How do you cover a protein surface where aromatic and aliphatic side chains lie right beside charged and polar ones? A binder has to bury the oily groups while leaving the others with water or a suitable partner. Our target, a bacterial DUF2384 domain-containing protein, or possibly one domain of it, poses this problem across a mostly helical site.

Here is the target sequence: MDFNPHIMRDIFDKAAALHNGDKDKASEWMTSPNADFNGYAPLNICKPYEGAVKVDQYLTHKLAQKNNR

And here is the starting design, a 91-residue minibinder: MAKKKKKLTAEEIERELEEIMAELMDAQEALRKKEEVDPDKLDELEKRLEELAEQLEKHSNGENKEDLETLIILLRAAVRRLKKAVKKRKK

This is the structural model for those sequences.
């Protein structure tokens, strides 16, 4: 079970950006079951590096959509 | 109360956080399987995270400090959410 605190910080920063800088909402998002991740919380997906990459890509995509508003 | 003055290195804090994450994942899996989750275990995880946050605060600023602070925030949120889920499952 290898995790990477630096990647986790990058992911958290993106989640906060998606929620307009609201770190409480970002934390709630990271720890809440999410249908886009098969009902797992995104934090649980991030244990393996491959999962962290998926969550990072998801957030990058969502941020791109948000910025087109 | 008395002898909580053991100073942990950043490496020791990282290892403790890895252990807490593993224990948290075990508790989440047990809840998903509808198995019993010991509330005292969750309280222990929360206390360990608080102690690590206090230990980390004594460390000098650095890239690892901010990374570990973020991880502690996430793990504390996860424990709180799990405690709520266990309480809601109480009959």
């Amino acid at each position: 079970m290898d995790f990477n605190p630096h990647i986790m910080r990058d992911i958290f920063d993106k989640a906060a950006a998606l929620h307009n800088g609201d770190k409480d909402k970002a934390s709630e998002w990271m720890t809440s079951p999410n249908a886009d991740f098969n009902g797992y919380a995104p934090l649980n997906i991030c244990k393996p590096y491959e999962g962290a990459v998926k969550v990072d890509q998801y957030l990058t995509h969502k941020l791109a959509q948000k910025n087109n508003r | 109360m008395a002898k909580k003055k053991k100073k942990l290195t950043a490496e020791e804090i990282e290892r403790e956080l890895e252990e807490i994450m593993a224990e948290l994942m075990d508790a989440q899996e047990a809840l998903r399987k509808k198995e019993e989750v010991d509330p005292d275990k969750l309280d222990e995880l929360e206390k360990r995270l608080e102690e690590l946050a206090e230990q980390l605060e004594k460390h000098s600023n650095g890239e690892n400090k901010e990374d570990l602070e973020t991880l502690i925030i996430l793990l504390r949120a996860a424990v709180r959410r799990l405690k709520k889920a266990v309480k809601k499952r109480k009959k």

Everything we will see is computed, not measured: the structures are predictions, and the effect of each substitution is inferred from the modelled interface. The binder meets the target with its first and third helices. We compare each variant with the baseline, the best design up to that point.

## Variant 1: T70D, L71P and L74E

We begin on the binder's third helix, where Thr70 rests against the target's Arg9 and Phe12, Leu71 against Phe3, and Leu74 against Phe12 and Met30. With all three replaced, predicted affinity decreases sharply, and we keep the starting design. The model cannot place this variant reliably. Carboxylates facing an oily surface and a helix-disrupting proline are both plausible causes, but we cannot separate them.

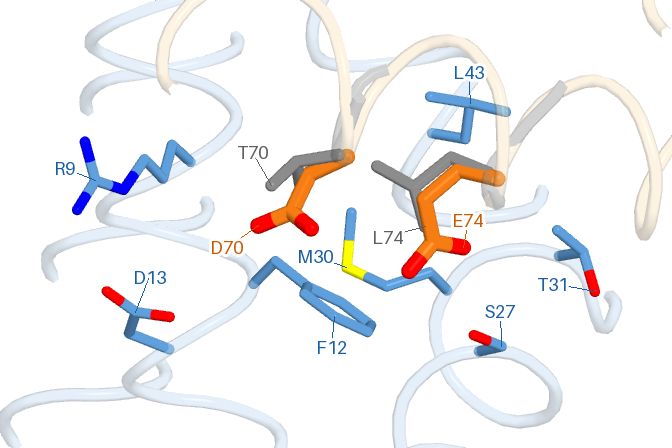
L74E and T70D overlaid on the baseline pose near the target's Arg9, Phe12 and Met30, with old side chains gray, new ones orange and target residues blue. These views use one predicted model apiece and draw its polar contacts as dashes; the text counts only contacts that most of the models share.

## Variant 2: D67F, L71F and A78E

The binder's Asp67 lies against the target's Pro5, hydrogen bonds to His6 and forms a salt bridge with Arg9. Leu71 touches the target's Phe3, and Ala78 its Thr31. Together, these substitutions are expected to hurt badly, so the baseline stands. No dependable binding arrangement emerges. Lost polar contacts or crowding by the larger side chains could be responsible.

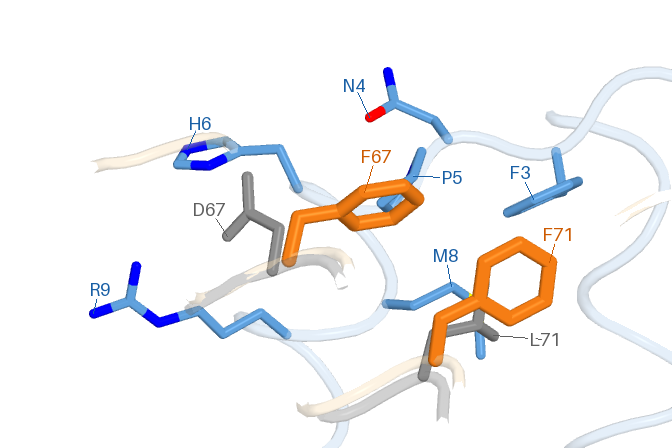
D67F and L71F overlaid on the baseline pose, with the target's Phe3, Pro5, His6 and Arg9.

## Variant 3: E66D

Glu66, on the binder's third helix, leans on the target's Arg9 and pairs with its charge. Shortening it to aspartate leaves predicted affinity about the same, and we do not adopt it. Asp66 keeps the salt bridge but gives up the packing, which apparently contributes little.

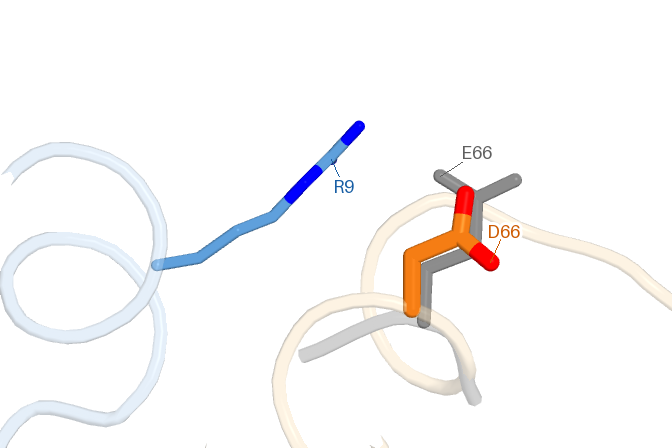
E66D beside the target's Arg9.

## Variant 4: R81L

Farther along that helix, the binder's Arg81 touches the target's Thr31 and hydrogen bonds to Ser32. Leucine here is expected neither to help nor to hurt, so arginine stays. Leu81 settles against the target's Glu28 instead. Elsewhere, binder Met21 gains contact with Met8, Met25 with Leu43, and Asp26 pairs with Lys47. These gains may offset what is lost.

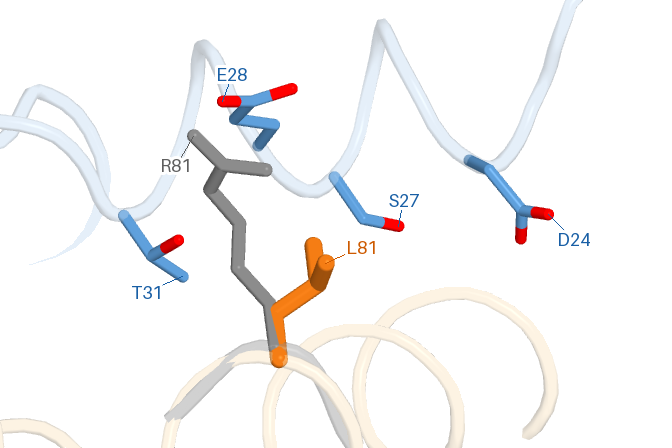
R81L near the target's Glu28 and Thr31, with the old binder overlaid on the new pose.

## Variant 5: R81K

Now we replace the same arginine, with its contacts to the target's Thr31 and Ser32, by lysine. This is predicted to strengthen binding, and R81K enters the baseline. Lys81 keeps both partners and adds a salt bridge to the target's Glu28. Arginine carries the same charge, so the advantage probably lies in geometry: the compact ammonium group can reach the carboxylate while still hydrogen bonding to Ser32.

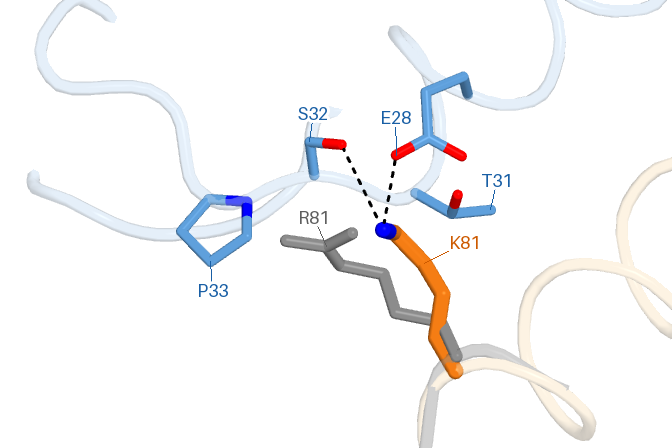
R81K with the target's Glu28, Thr31, Ser32 and Pro33.

## Variant 6: E63G

In the baseline, Glu63 on the binder's third helix also forms a salt bridge with the target's Arg9. Removing its side chain makes no real difference to predicted affinity, and the baseline is unchanged. Gly63 only grazes the arginine. With the binder's Glu66 and Asp67 nearby, this acid is probably redundant.

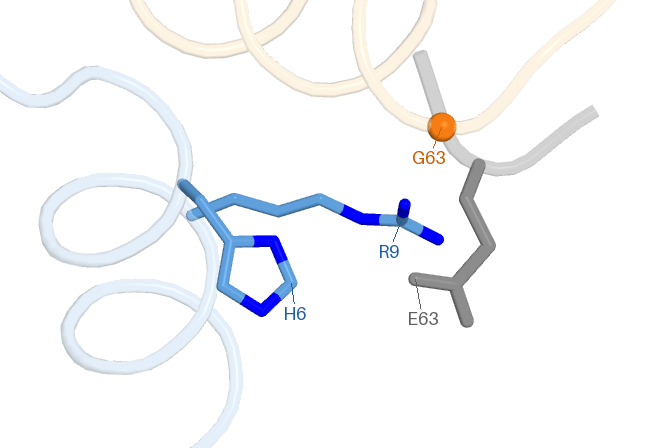
E63G near the target's His6 and Arg9.

## Variant 7: L74Q

The binder's Leu74 now nestles among the target's Met8, Phe12, Ser27, Met30 and Leu43. Glutamine in its place is predicted to weaken binding greatly, so we keep leucine. Gln74 still touches Phe12 and hydrogen bonds to Ser27, but loses the rest. The binder shifts, picking up some first-helix packing while the hydrogen bond from its Gln28 to the target's Asn44 breaks. The likely lesson is that a polar amide is a poor filling for a largely hydrophobic pocket, even when it finds a partner.

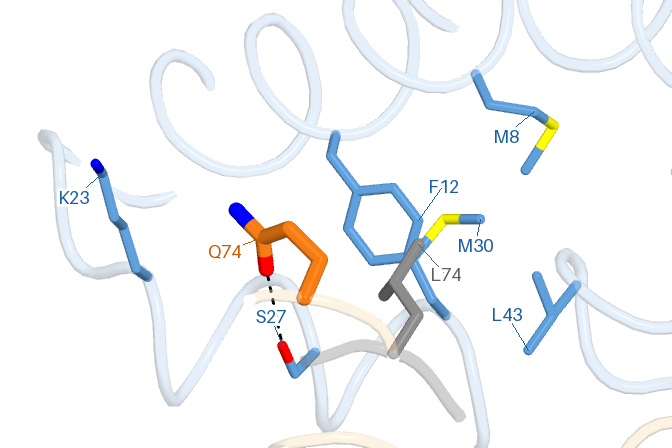
L74Q among the target's Met8, Phe12, Ser27, Met30 and Leu43.

## Variant 8: E66Y

We return to the binder's Glu66, which both packs against and pairs with the target's Arg9. With tyrosine, predicted affinity holds steady, and glutamate is retained. Tyr66 lies against the arginine without a salt bridge, suggesting that this position can do without a charge.

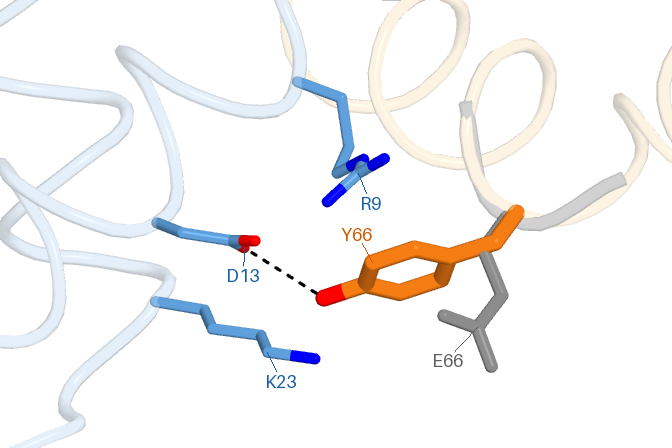
E66Y with the target's Arg9, Asp13 and Lys23.

## Variant 9: D67F

Next door, we take D67F on its own, replacing the aspartate that contacts the target's Pro5, His6 and Arg9. Predicted affinity decreases steeply, and Asp67 stays. The model finds no trustworthy placement for the binder. Phenylalanine can supply neither the hydrogen bond nor the salt bridge, and may be too bulky as well. This substitution could account for variant 2 by itself, though that does not clear its companions.

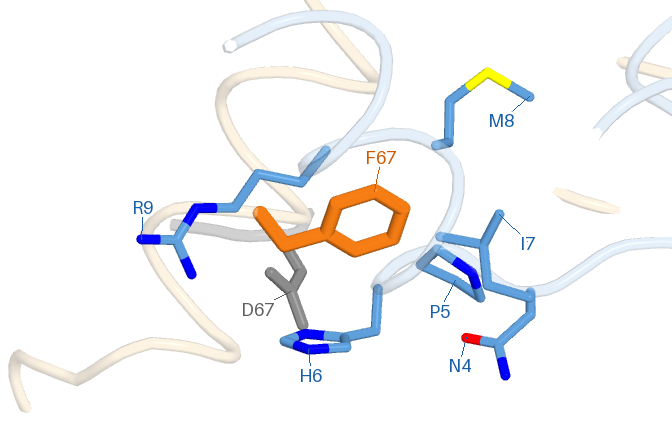
D67F overlaid on the baseline pose, near the target's Pro5, His6 and Arg9.

## Variant 10: L71V

Leu71, one helical turn on, touches the target's Phe3. Trimming it to valine is expected to help, and we carry L71V forward. Despite being smaller, Val71 contacts Pro5 and Met8 as well as Phe3, and the binder's Met21 also reaches Met8. Perhaps the shorter, branched side chain lets the two surfaces sit closer together.

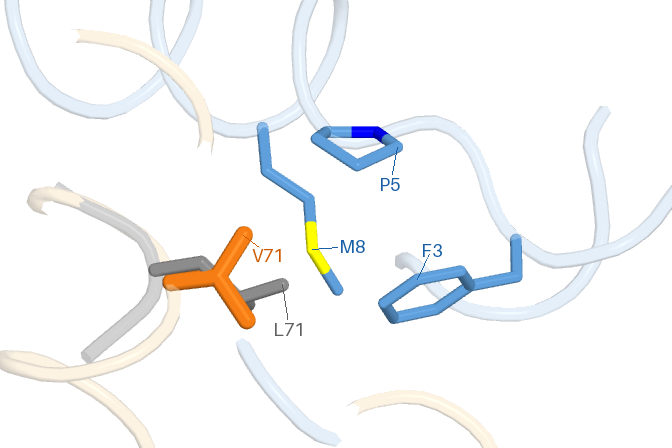
L71V with the target's Phe3, Pro5 and Met8.

## Variant 11: E66Q

Here the binder's Glu66, salt-bridged to the target's Arg9, becomes its neutral amide. The change is predicted to leave binding much as it was, and is not kept. Gln66 packs against Arg9 and hydrogen bonds to it. Aspartate, tyrosine and glutamine are all tolerated, so the kind of contact made here seems to matter little.

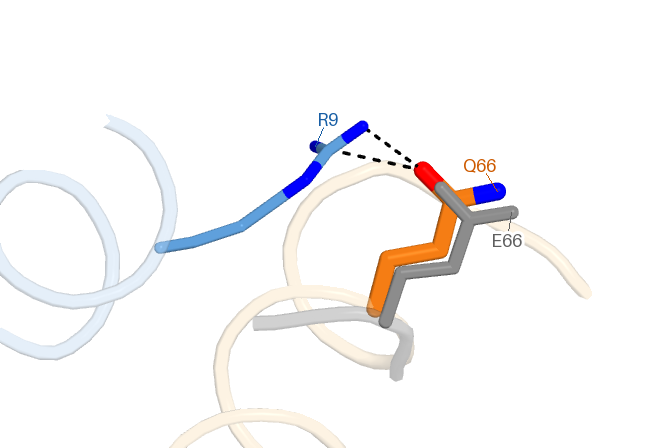
E66Q next to the target's Arg9.

## Variant 12: M25E

On the binder's first helix, Met25 rests against the target's Lys47. Glutamate brings no appreciable change in predicted affinity, so methionine remains. Glu25 keeps the packing and adds a salt bridge to Lys47. Meanwhile, binder Leu74 gains contact with the target's Met8, but Met21 loses Met8 and Leu43. The gains and losses may simply cancel.

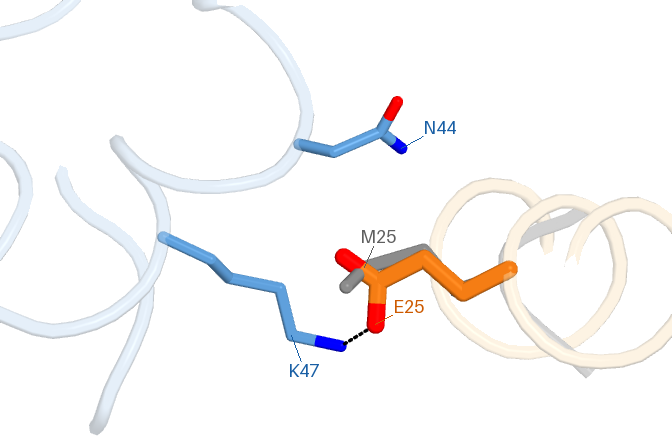
M25E near the target's Asn44 and Lys47.

## Variant 13: M21L

Met21, also on the binder's first helix, lies against the target's Phe3, Met8 and Leu43. Swapping it for leucine is expected to have little effect, and the baseline holds. Leu21 keeps Phe3 and trades the others for Lys47, while binder Ala78 touches Thr31. It looks like one hydrophobic fit exchanged for a comparable one.

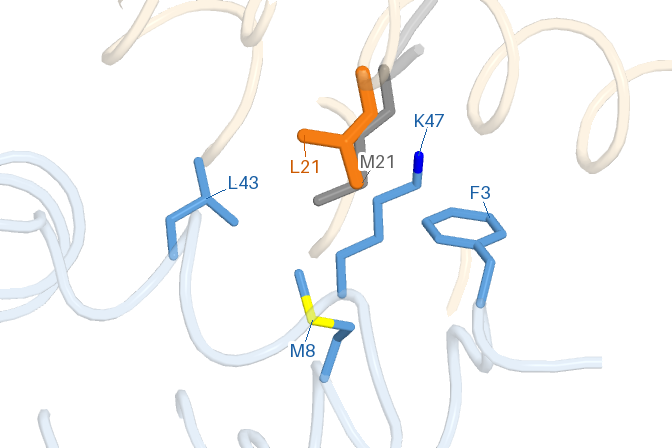
M21L with the target's Phe3, Met8, Leu43 and Lys47.

## Variant 14: M1S, M21L and A77I

The binder's Met1 sits in a loop with no lasting target contact. Its Met21 touches Phe3, Met8 and Leu43, and Ala77, on the third helix, just brushes Ser27 and Thr31. With these substitutions, predicted affinity increases, and all three join the baseline.

Ser1 has no steady partner either, Leu21 again meets Phe3 and Lys47, and Ile77 packs against Thr31. Binder Leu74 also gains contact with Met8, and Lys81 a hydrogen bond to Thr31. Since M21L alone was neutral, better space filling by isoleucine is an attractive explanation, but no variant isolates it.

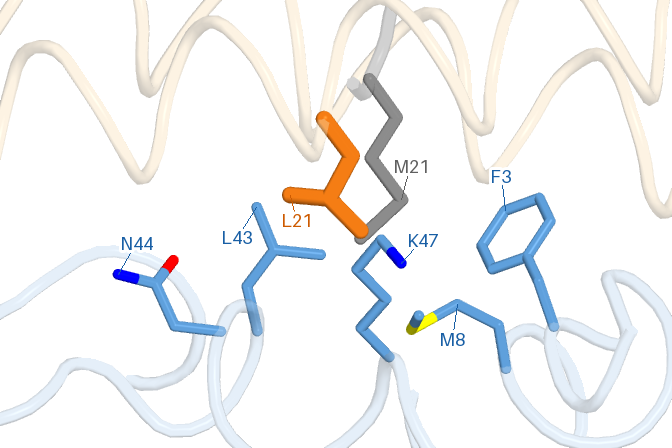
M21L among the target's Phe3, Met8, Leu43, Asn44 and Lys47.

## Variant 15: R15E

Arg15, on the binder's first helix, has no persistent partner on the target. Reversing its charge leaves predicted affinity essentially unchanged, and we keep arginine. Glu15 finds no partner either, which probably explains the indifference.

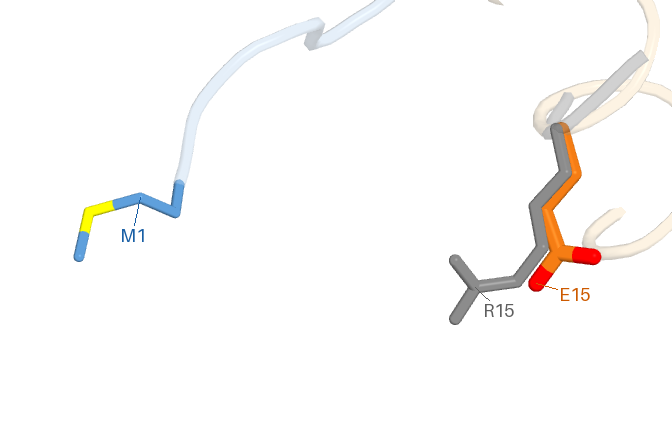
R15E and the target's Met1.

## Variant 16: Q28S, D67H and K81Y

The binder's Gln28, on the first helix, hydrogen bonds to the target's Asn44. Asp67 engages Pro5, His6 and Arg9, while Lys81 pairs with Glu28 and hydrogen bonds to its backbone, Thr31 and Ser32. Replacing all three is predicted to weaken binding severely, and the baseline is retained. The model no longer settles on a credible complex. Disturbing polar contacts across the site probably explains this, and losing Asp67 is a suspect given variant 9, but we cannot apportion the effect.

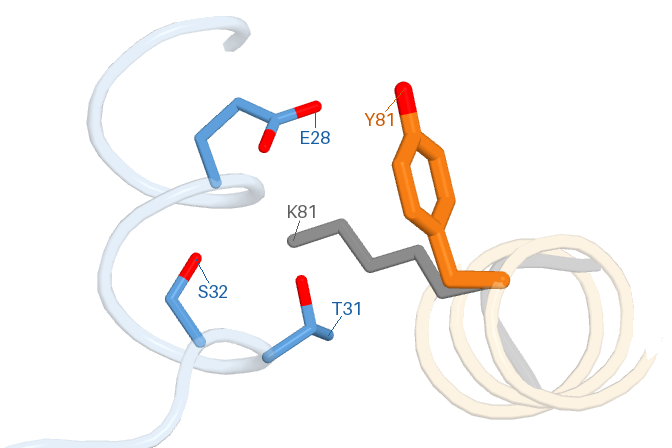
K81Y overlaid on the baseline pose, with the target's Glu28, Thr31 and Ser32.

## Variant 17: E14A

Glu14, on the binder's first helix, lies against the target's Phe3 and Pro5. Alanine is expected to serve about equally well, and is not adopted. Ala14 keeps Pro5 and loses Phe3, so that extra contact appears to be minor.

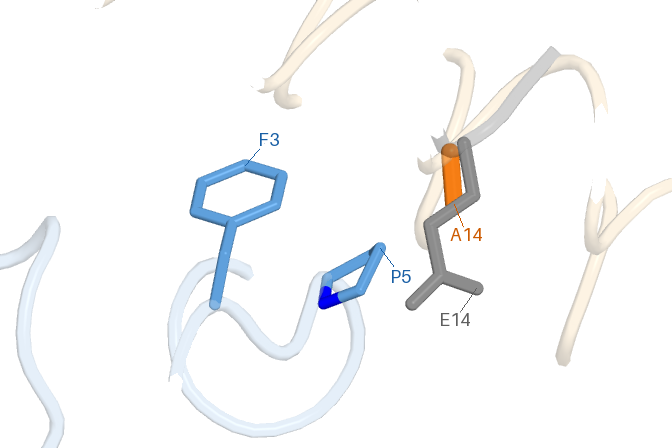
E14A beside the target's Phe3 and Pro5.

## What this target asks of a binder

The best design overall is variant 14, carrying M1S, M21L, L71V, A77I and R81K. Its interface is modelled with confidence, and its predicted binding is far stronger than that of the starting design.

Here is its sequence: SAKKKKKLTAEEIERELEEILAELMDAQEALRKKEEVDPDKLDELEKRLEELAEQLEKHSNGENKEDLETVIILLRIAVRKLKKAVKKRKK

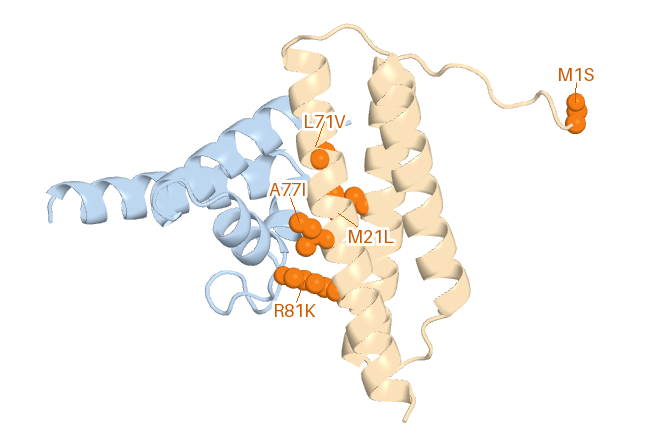
The whole final complex, with the target pale blue, the binder pale orange and side chains that differ from the start as orange spheres.

The predictions favor a hydrophobic center on the binder's third helix: leucine at 74 for the pocket around the target's Met8, Phe12, Met30 and Leu43, and a compact valine at 71 against Phe3, Pro5 and Met8. On either side, they favor well-placed charges, with aspartate at binder position 67 for His6 and Arg9, and lysine at 81 for Glu28, Thr31 and Ser32.

Around these, binder Thr70 covers Arg9 and Phe12, Ile77 covers Thr31, and Gln28 hydrogen bonds to Asn44, though none was tested alone. Position 21 accepts methionine or leucine against Phe3, and positions 14, 15, 25, 63 and 66 tolerate the substitutions tried.

The predictions argue against a polar side chain at 74 or a bulky aromatic at 67, and proline within the contact helix is a risk on general chemical grounds. Nor should we assume that a salt bridge improves predicted affinity: at binder positions 25, 63 and 66, gaining or losing one makes little difference.